# Tuning a minibinder against a DUF6292 domain protein

The target is a DUF6292 domain-containing protein from Pseudonocardiaceae.

Target sequence: MDLGIDQTTADGLHRYVGQVADALALTGNTYCLDLARPMNAYLALDTRLPRFPHCDTALLWDERCGWAGTLEADARSELTVLTYLGGDVLPSPRTVARFGFAFVADRLPRNGSLPEFRGTGHDELLRRLARYAQPIPVDAIR

Starting binder: SKVDELLDALKELIALLKSSSGKIDREELKRQFQKVFKKLAEGIPFLTENDRRALRRLLEEIEELMKEKGFLSFRFKVFLKNLRRRV

Modelled complex:
């Protein structure tokens, strides 16, 4: 049993979602991770869609569906997916941030259909997440 | 102290929830949670086990008040889960 891979994956997802939150200019602990299968994340957004001014917004991610823009209509905790990002299950944080900004600006077509990903299996996703767990050299950040 | 500031932030959130007889300002509730997150991050190095126990009791009270008043949306369940994980 290789528990180090599981911890590296957890750290990787945490850093990845943190980088997405940073790219969206979100602060604090506005996201939550769940490492049970399917792995998933919830990212509370600060901006509401003009068309739905009374609904809170969030981005959801999971390993099967990728990122999605969602609405929360009230305190019944029911989330409605308005659109999926699609394409890559694990796009760059910048790509996710552009999706999130376009979503809250109401510039995306409605697409509630589950995406079909062309990526490799679960093991490739874990390797991609593990790369996010590695420290980024200071020179590379500049 | 940083622990006292954290306890005060939680008590202010409880007071906000208790004073609401109808709809609460969701933006104000969000601002109060963000203040609690900030104070928790600042206070974590100083928490004793007695402090952690008191914080857990306050978080339980907040959740029950929000359930009772119909304010416990998915985003606030997530905020509470994140707070509990750090306490």
């Amino acid at each position: 049993m290789d528990l180090g891979i599981d911890q590296t994956t957890a750290d990787g997802l945490h850093r990845y979602v943190g980088q997405v939150a940073d790219a969206l200019a979100l602060t604090g602990n506005t996201y939550c991770l769940d490492l049970a299968r399917p792995m998933n994340a919830y990212l509370a957004l600060d901006t509401r869609l003009p068309r739905f001014p009374h609904c809170d917004t969030a981005l959801l991610w999971d390993e099967r569906c990728g990122w999605a823009g969602t609405l929360e209509a009230d305190a019944r905790s029911e989330l409605t997916v308005l659109t999926y990002l699609g394409g890559d299950v694990l796009p760059s944080p910048r790509t996710v941030a552009r999706f999130g900004f376009a979503f809250v600006a109401d510039r995306l077509p409605r697409n509630g259909s589950l995406p079909e990903f062309r990526g490799t299996g679960h093991d490739e996703l874990l390797r991609r997440l593990a790369r996010y767990a590695q420290p980024i050299p200071v020179d590379a950040i500049r | 102290s940083k622990v006292d500031e954290l306890l005060d932030a939680l008590k202010e959130l409880i007071a906000l929830l208790k004073s609401s007889s109808g709809k609460i300002d969701r933006e104000e509730l969000k601002r109060q949670f963000q203040k609690v997150f900030k104070k928790l991050a600042e206070g974590i190095p100083f928490l004793t086990e007695n402090d952690r126990r008191a914080l857990r009791r306050l978080l339980e009270e907040i959740e029950e008040l929000m359930k009772e008043k119909g304010f416990l949306s998915f985003r606030f369940k997530v905020f509470l889960k994140n707070l509990r994980r750090r306490v």

All structures and binding effects here are computed estimates that only experiments could confirm.

## Round 1: A15E+Q34K+F71V

The binder's Ala15 and Gln34 make no lasting contact with the target, while Phe71, in a loop, grazes target Ala75. Here's what the trio does to this binder: it raises predicted affinity, and the result becomes the reference, the best design so far.

Glu15 and Lys34 stay off the target, Val71 still grazes Ala75, and binder Lys81 stops resting against target Cys32. These contacts don't explain the gain, and no single replacement can take the credit.

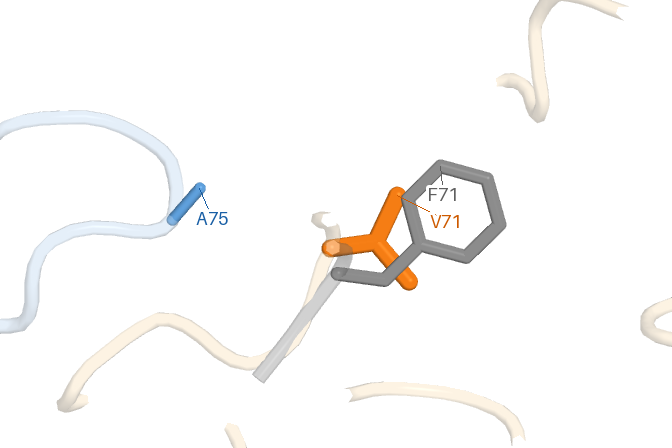
F71V beside target Ala75, with the old side chain in gray, the new one in orange and the target in blue. The close-ups each come from a single predicted structure, whose polar contacts are dashed; only those that persist from model to model count as bonds in the text.

## Round 2: R75F

Arg75, on binder helix 4, lies against target Ala44 and Asp56 and forms a salt bridge with the latter. Its side chain hydrogen-bonds to the backbone of target Leu45 and Thr57, and its own backbone bonds to target Glu72. If R75F is made, binding is likely to be far poorer, so the reference stands.

No reliable bound structure emerges. Phenylalanine has neither a charge nor side-chain hydrogen-bond donors, so it probably leaves this polar site unsatisfied.

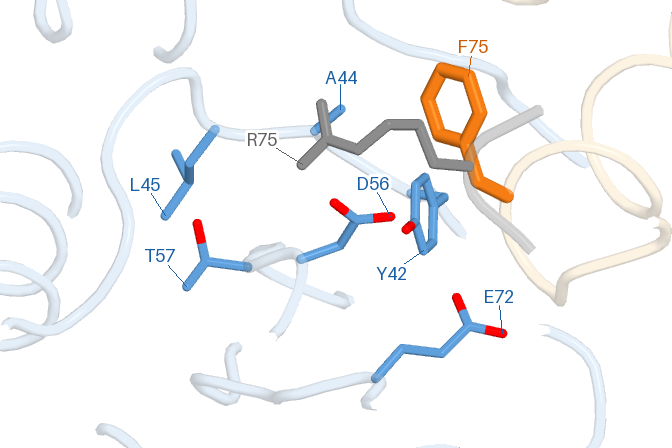
R75F among target Ala44, Leu45, Asp56, Thr57 and Glu72.

## Round 3: R75P

Proline now replaces the same arginine, with its links to target Leu45, Asp56, Thr57 and Glu72. Here's my read on R75P: probably a large loss in affinity. Arg75 stays.

Again the binder's placement is uncertain. Proline lacks both the charged side chain and a backbone NH, and it may also distort the helix.

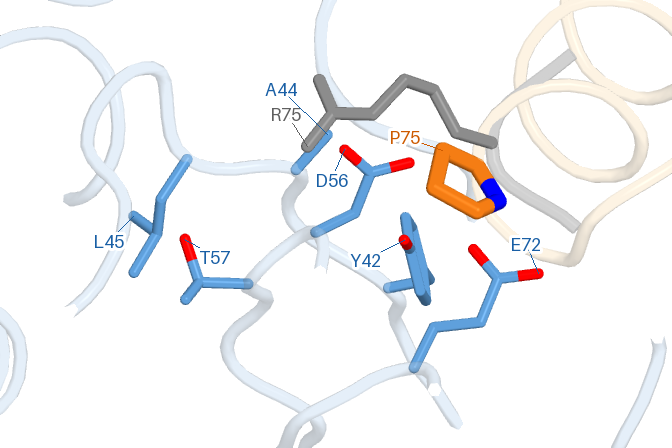
R75P with target Ala44, Leu45, Asp56, Thr57 and Glu72.

## Round 4: S73P

Binder Ser73, in the loop before helix 4, lightly touches target Glu72 and Ala75. S73P likely disfavors complex formation and is dropped.

Pro73 retains only the faint contact with Glu72. Its rigid ring may keep the loop from settling against the target.

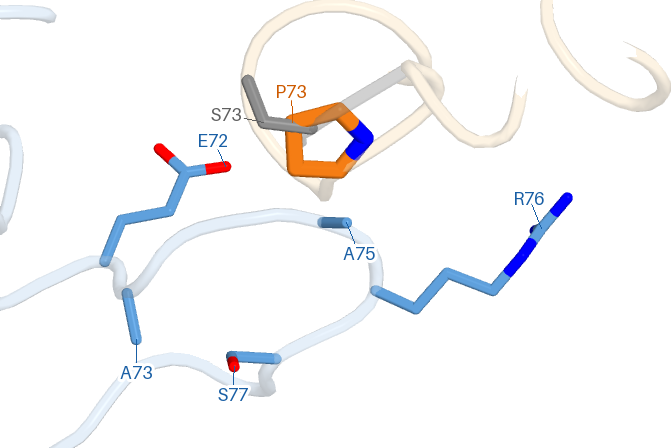
S73P near target Glu72, Ala73 and Ala75.

## Round 5: R75K

Lysine keeps the positive charge with which binder Arg75 pairs with target Asp56. Here's what R75K does in the prediction: it lowers affinity, leaving the reference unchanged.

Lys75 still lies against Ala44 and forms the salt bridge, but the hydrogen bonds to Leu45, Thr57 and Glu72 disappear. Binder Lys30 also loses its own bridge to Asp56. Charge seems to do only part of the job, since lysine's single amino group cannot reach as many partners as arginine's broad tip.

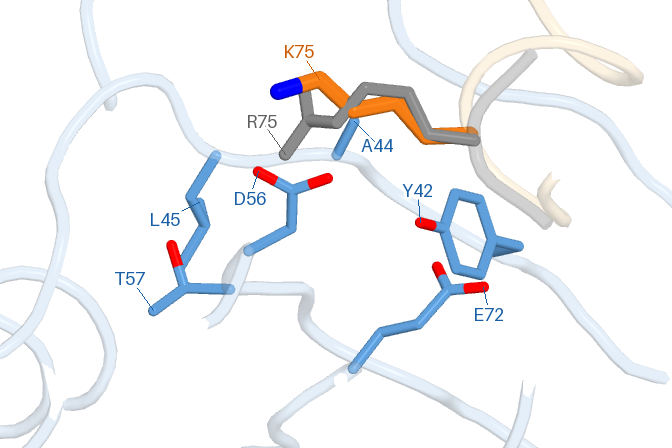
R75K beside target Ala44, Leu45, Asp56 and Thr57.

## Round 6: F37H+V78L+F79D

On the binder, Phe37 rests on target Asn29, Val78 nestles against Tyr31, Cys32 and Tyr42, and Phe79 brushes Asn29 and Thr30. If these replacements are made, binding is likely to be poorer, so none is kept.

His37 and Leu78 keep the same partners, but Asp79 loses touch with the target. Binder Arg75 also gives up its contacts with Asp56 and its hydrogen bond to Leu45. That disruption may explain the loss, though it can't be traced to one replacement.

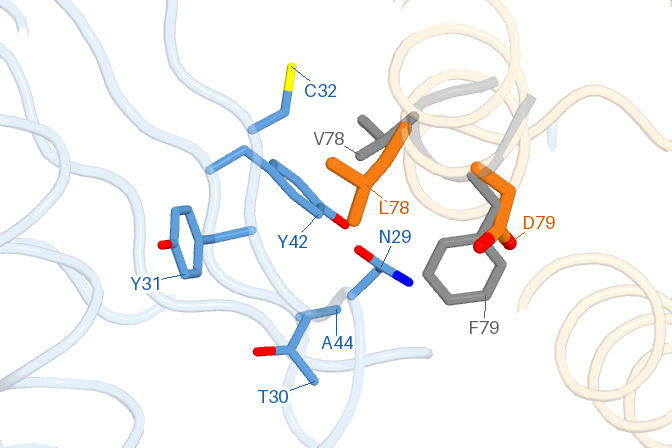
V78L and F79D facing target Asn29, Thr30, Tyr31, Cys32 and Tyr42.

## Round 7: S73T

This replacement adds a methyl group to binder Ser73, which only skims target Glu72 and Ala75. Here's my read on S73T: probably a gain in affinity. It joins the reference.

Thr73 fits against target Glu72, Asp74 and Ala75. The extra bulk plausibly closes a small gap while keeping the hydroxyl and backbone NH that proline lacks.

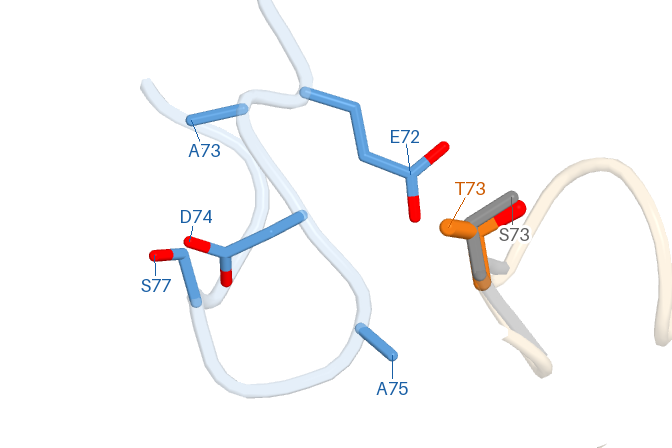
S73T against target Glu72, Asp74 and Ala75.

## Round 8: R75K

Lysine is tried again, now beside Thr73, with binder Arg75 still bonded to target Leu45, Asp56, Thr57 and Glu72. R75K likely leaves complex formation about the same here, and the reference keeps arginine.

The bonds to Leu45 and Thr57 vanish as before, as does binder Lys30's salt bridge. This time, though, the backbone bond to Glu72 survives, and binder Lys34 gains a salt bridge to target Asp46. These may compensate, suggesting that lysine's cost depends on its surroundings.

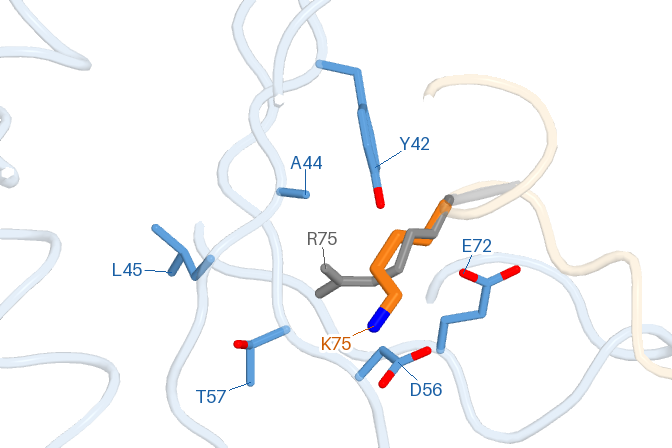
R75K with target Ala44, Asp56 and Glu72.

## Round 9: K81E

Binder Lys81 makes only glancing contact with target Leu33. Here's what reversing its charge does: it keeps predicted affinity about level, and the replacement is not adopted.

Glu81 has no persistent partner on the target. The position appears too peripheral for its charge to matter much.

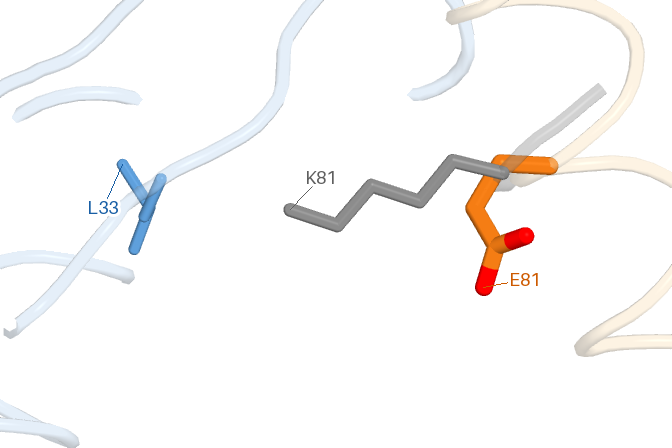
K81E near target Leu33.

## Round 10: F74R

Binder Phe74 leans on target Tyr42 and makes a backbone hydrogen bond to target Glu72. If F74R is made, binding is likely to be better, and this becomes the new reference.

Arg74 preserves both interactions, and neighboring Arg75 gains a backbone hydrogen bond to Tyr42. Arginine's long chain and flat tip can lie against an aromatic ring, and its charge may suit this acidic neighborhood, although no new salt bridge appears.

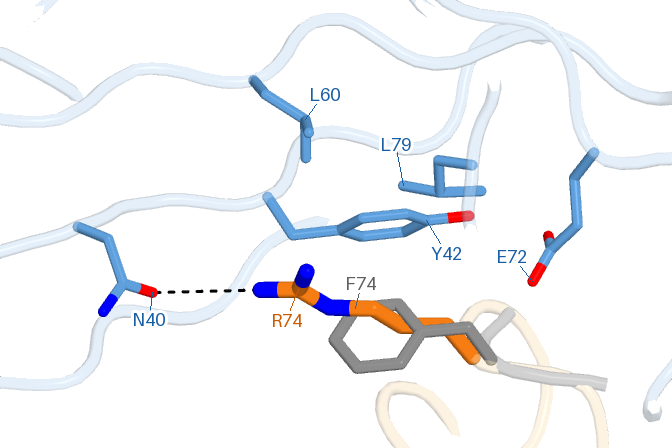
F74R alongside target Tyr42 and Glu72.

## Round 11: R26F+F37L+L72M

Arg26, on binder helix 2, sits near target Arg48, forms a salt bridge with Asp56 and hydrogen-bonds to the backbone of His54 and Ala73. Binder Phe37 rests on target Asn29, and binder Leu72 grazes target Ala75. Here's my read on this set: probably a large loss in affinity. The reference holds.

Phe26 lies against target Asp74 and Ala75 with none of arginine's polar bonds, and binder Thr73 loses contact with Asp74. Leu37 still meets Asn29, while Met72 brushes target Ser77. Losing Arg26's bonds is a plausible cause, but that replacement is not tested alone.

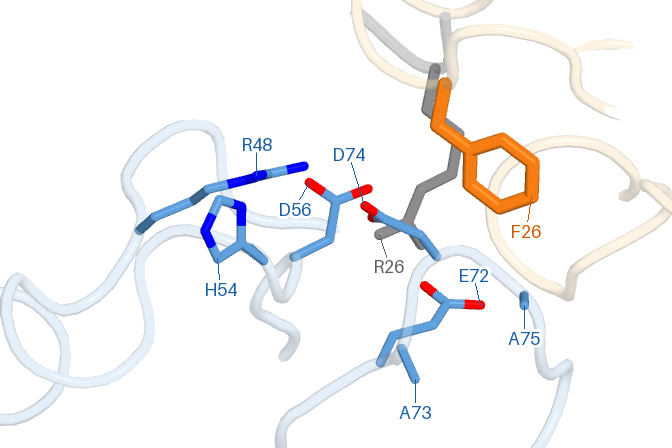
R26F among target His54, Asp56, Ala73, Asp74 and Ala75.

## Round 12: K11R

Lys11, on binder helix 1, has no sustained contact with the target. K11R likely leaves complex formation unaffected and is set aside.

Arg11 doesn't engage the target either, so a neutral result makes sense for a swap that preserves charge.

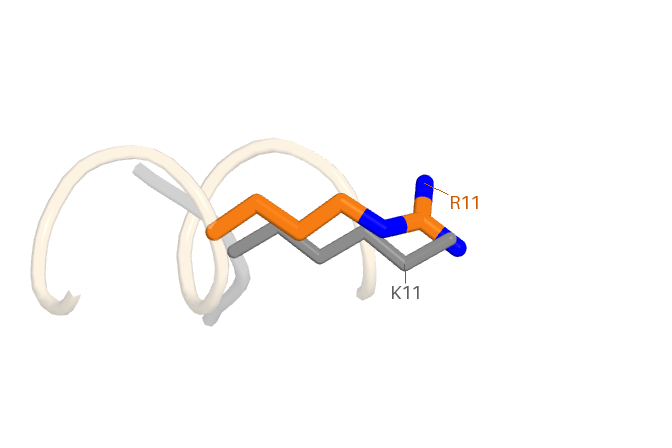
K11R, with no target residue close enough to be drawn.

## Round 13: L6F+E27D+V36A

Binder Leu6 and Val36 are off the interface, while Glu27 forms a salt bridge with target Arg48 and sits near the like-charged Asp56. Here's what these replacements do: they leave predicted affinity roughly unchanged, and the reference remains.

Asp27 keeps the bridge and no longer sits close to Asp56, while Phe6 and Ala36 stay clear of the target. The shorter acid evidently still reaches its partner.

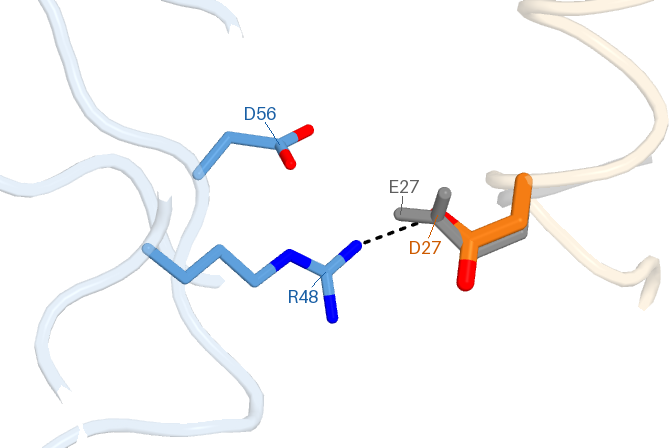
E27D with target Arg48 and Asp56.

## Round 14: F37L+L72W+F79Y

Binder Phe37 rests on target Asn29, Leu72 skims target Ala75, and Phe79 brushes target Asn29, Thr30 and Ala44. If all three are replaced this way, binding is likely to be poorer, so they are discarded.

Leu37 only grazes Asn29, and Trp72 makes little contact despite its size. Tyr79 settles on Thr30, and binder Lys34 gains a salt bridge to target Asp46. A looser fit at Asn29 may contribute, but these mixed changes don't clearly explain the loss.

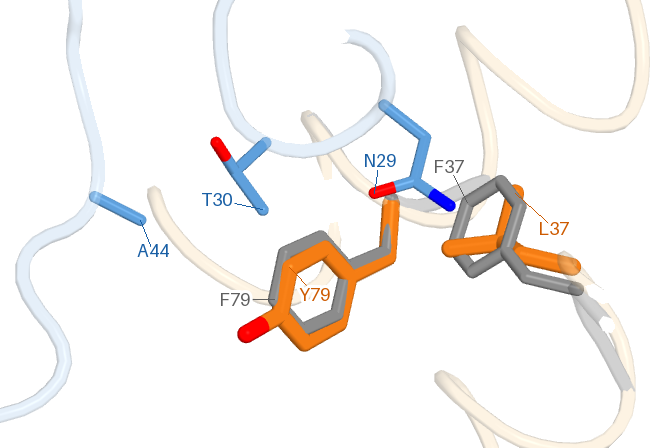
F37L and F79Y near target Asn29, Thr30 and Ala44.

## Round 15: E27D

Binder Glu27, the partner of target Arg48, is now shortened on its own. Here's my read on E27D: probably no real difference in affinity. Glu27 stays.

Asp27 keeps the salt bridge, this time remaining near Asp56, and binder Arg26 adds a hydrogen bond to the backbone of target Glu72. Either acid seems adequate here.

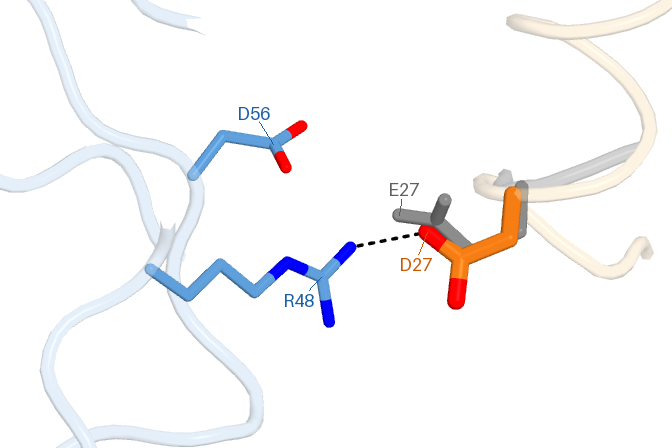
E27D beside target Arg48 and Asp56.

## Round 16: E27Y+V78I+N82G

Binder Glu27 pairs with target Arg48, Val78 sits against target Tyr31, Cys32 and Tyr42, and Asn82 hydrogen-bonds to the backbone of target Asn29 and Tyr31. This combination likely disfavors complex formation strongly and is not carried forward.

The complex can't be modelled with confidence. Tyrosine removes a charge, isoleucine adds bulk, and glycine removes a hydrogen-bonding side chain while tending to loosen helices. Any of these could contribute.

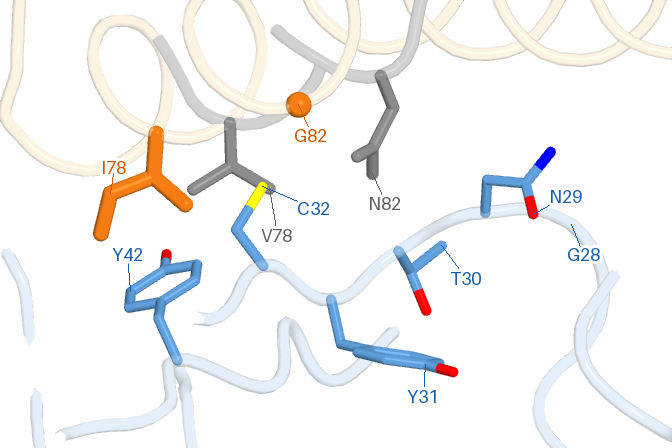
V78I and N82G opposite target Asn29, Tyr31, Cys32 and Tyr42.

## What this target wants

The best design comes from round 10 and carries A15E+Q34K+F71V+S73T+F74R. It is predicted to bind far better than the starting binder, with a confidently modelled interface.

Final binder: SKVDELLDALKELIELLKSSSGKIDREELKRQFKKVFKKLAEGIPFLTENDRRALRRLLEEIEELMKEKGVLTRRFKVFLKNLRRRV

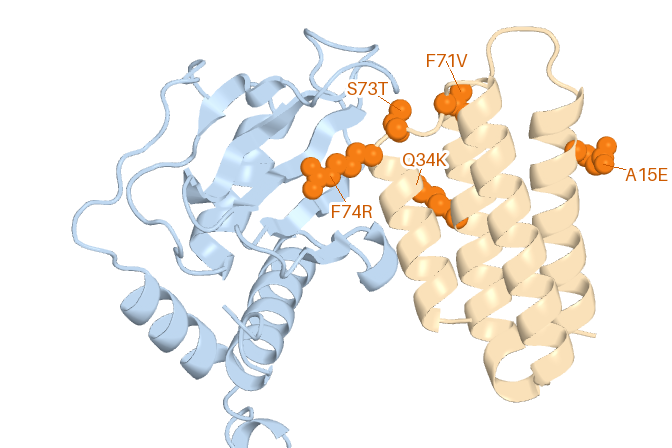
The final complex, with the target in pale blue, the binder in pale orange and side chains that differ from the start as orange spheres.

The predictions favor positive charge around target Asp56, supplied by binder Arg26, Lys30 and Arg75. Arginine is the safest choice at binder position 75 because it also bonds to the target's backbone, whereas lysine at best matches it. Just before it, the predictions prefer threonine at 73, against target Glu72, Asp74 and Ala75, and arginine at 74, against target Tyr42. Either acid at binder position 27 can pair with target Arg48.

The other side of the interface rests on the binder's aromatic Phe37, compact hydrophobic Val78 and hydrogen-bonding Asn82, which meet target Asn29, Tyr31, Cys32 and Tyr42. These are worth keeping, though they are only ever changed in groups. Binder positions 11 and 81 tolerate the replacements tried.

The predictions argue against proline at binder position 73 or 75, against phenylalanine at 75, and against combinations that strip the polar side chains from Arg26 or from Glu27 and Asn82.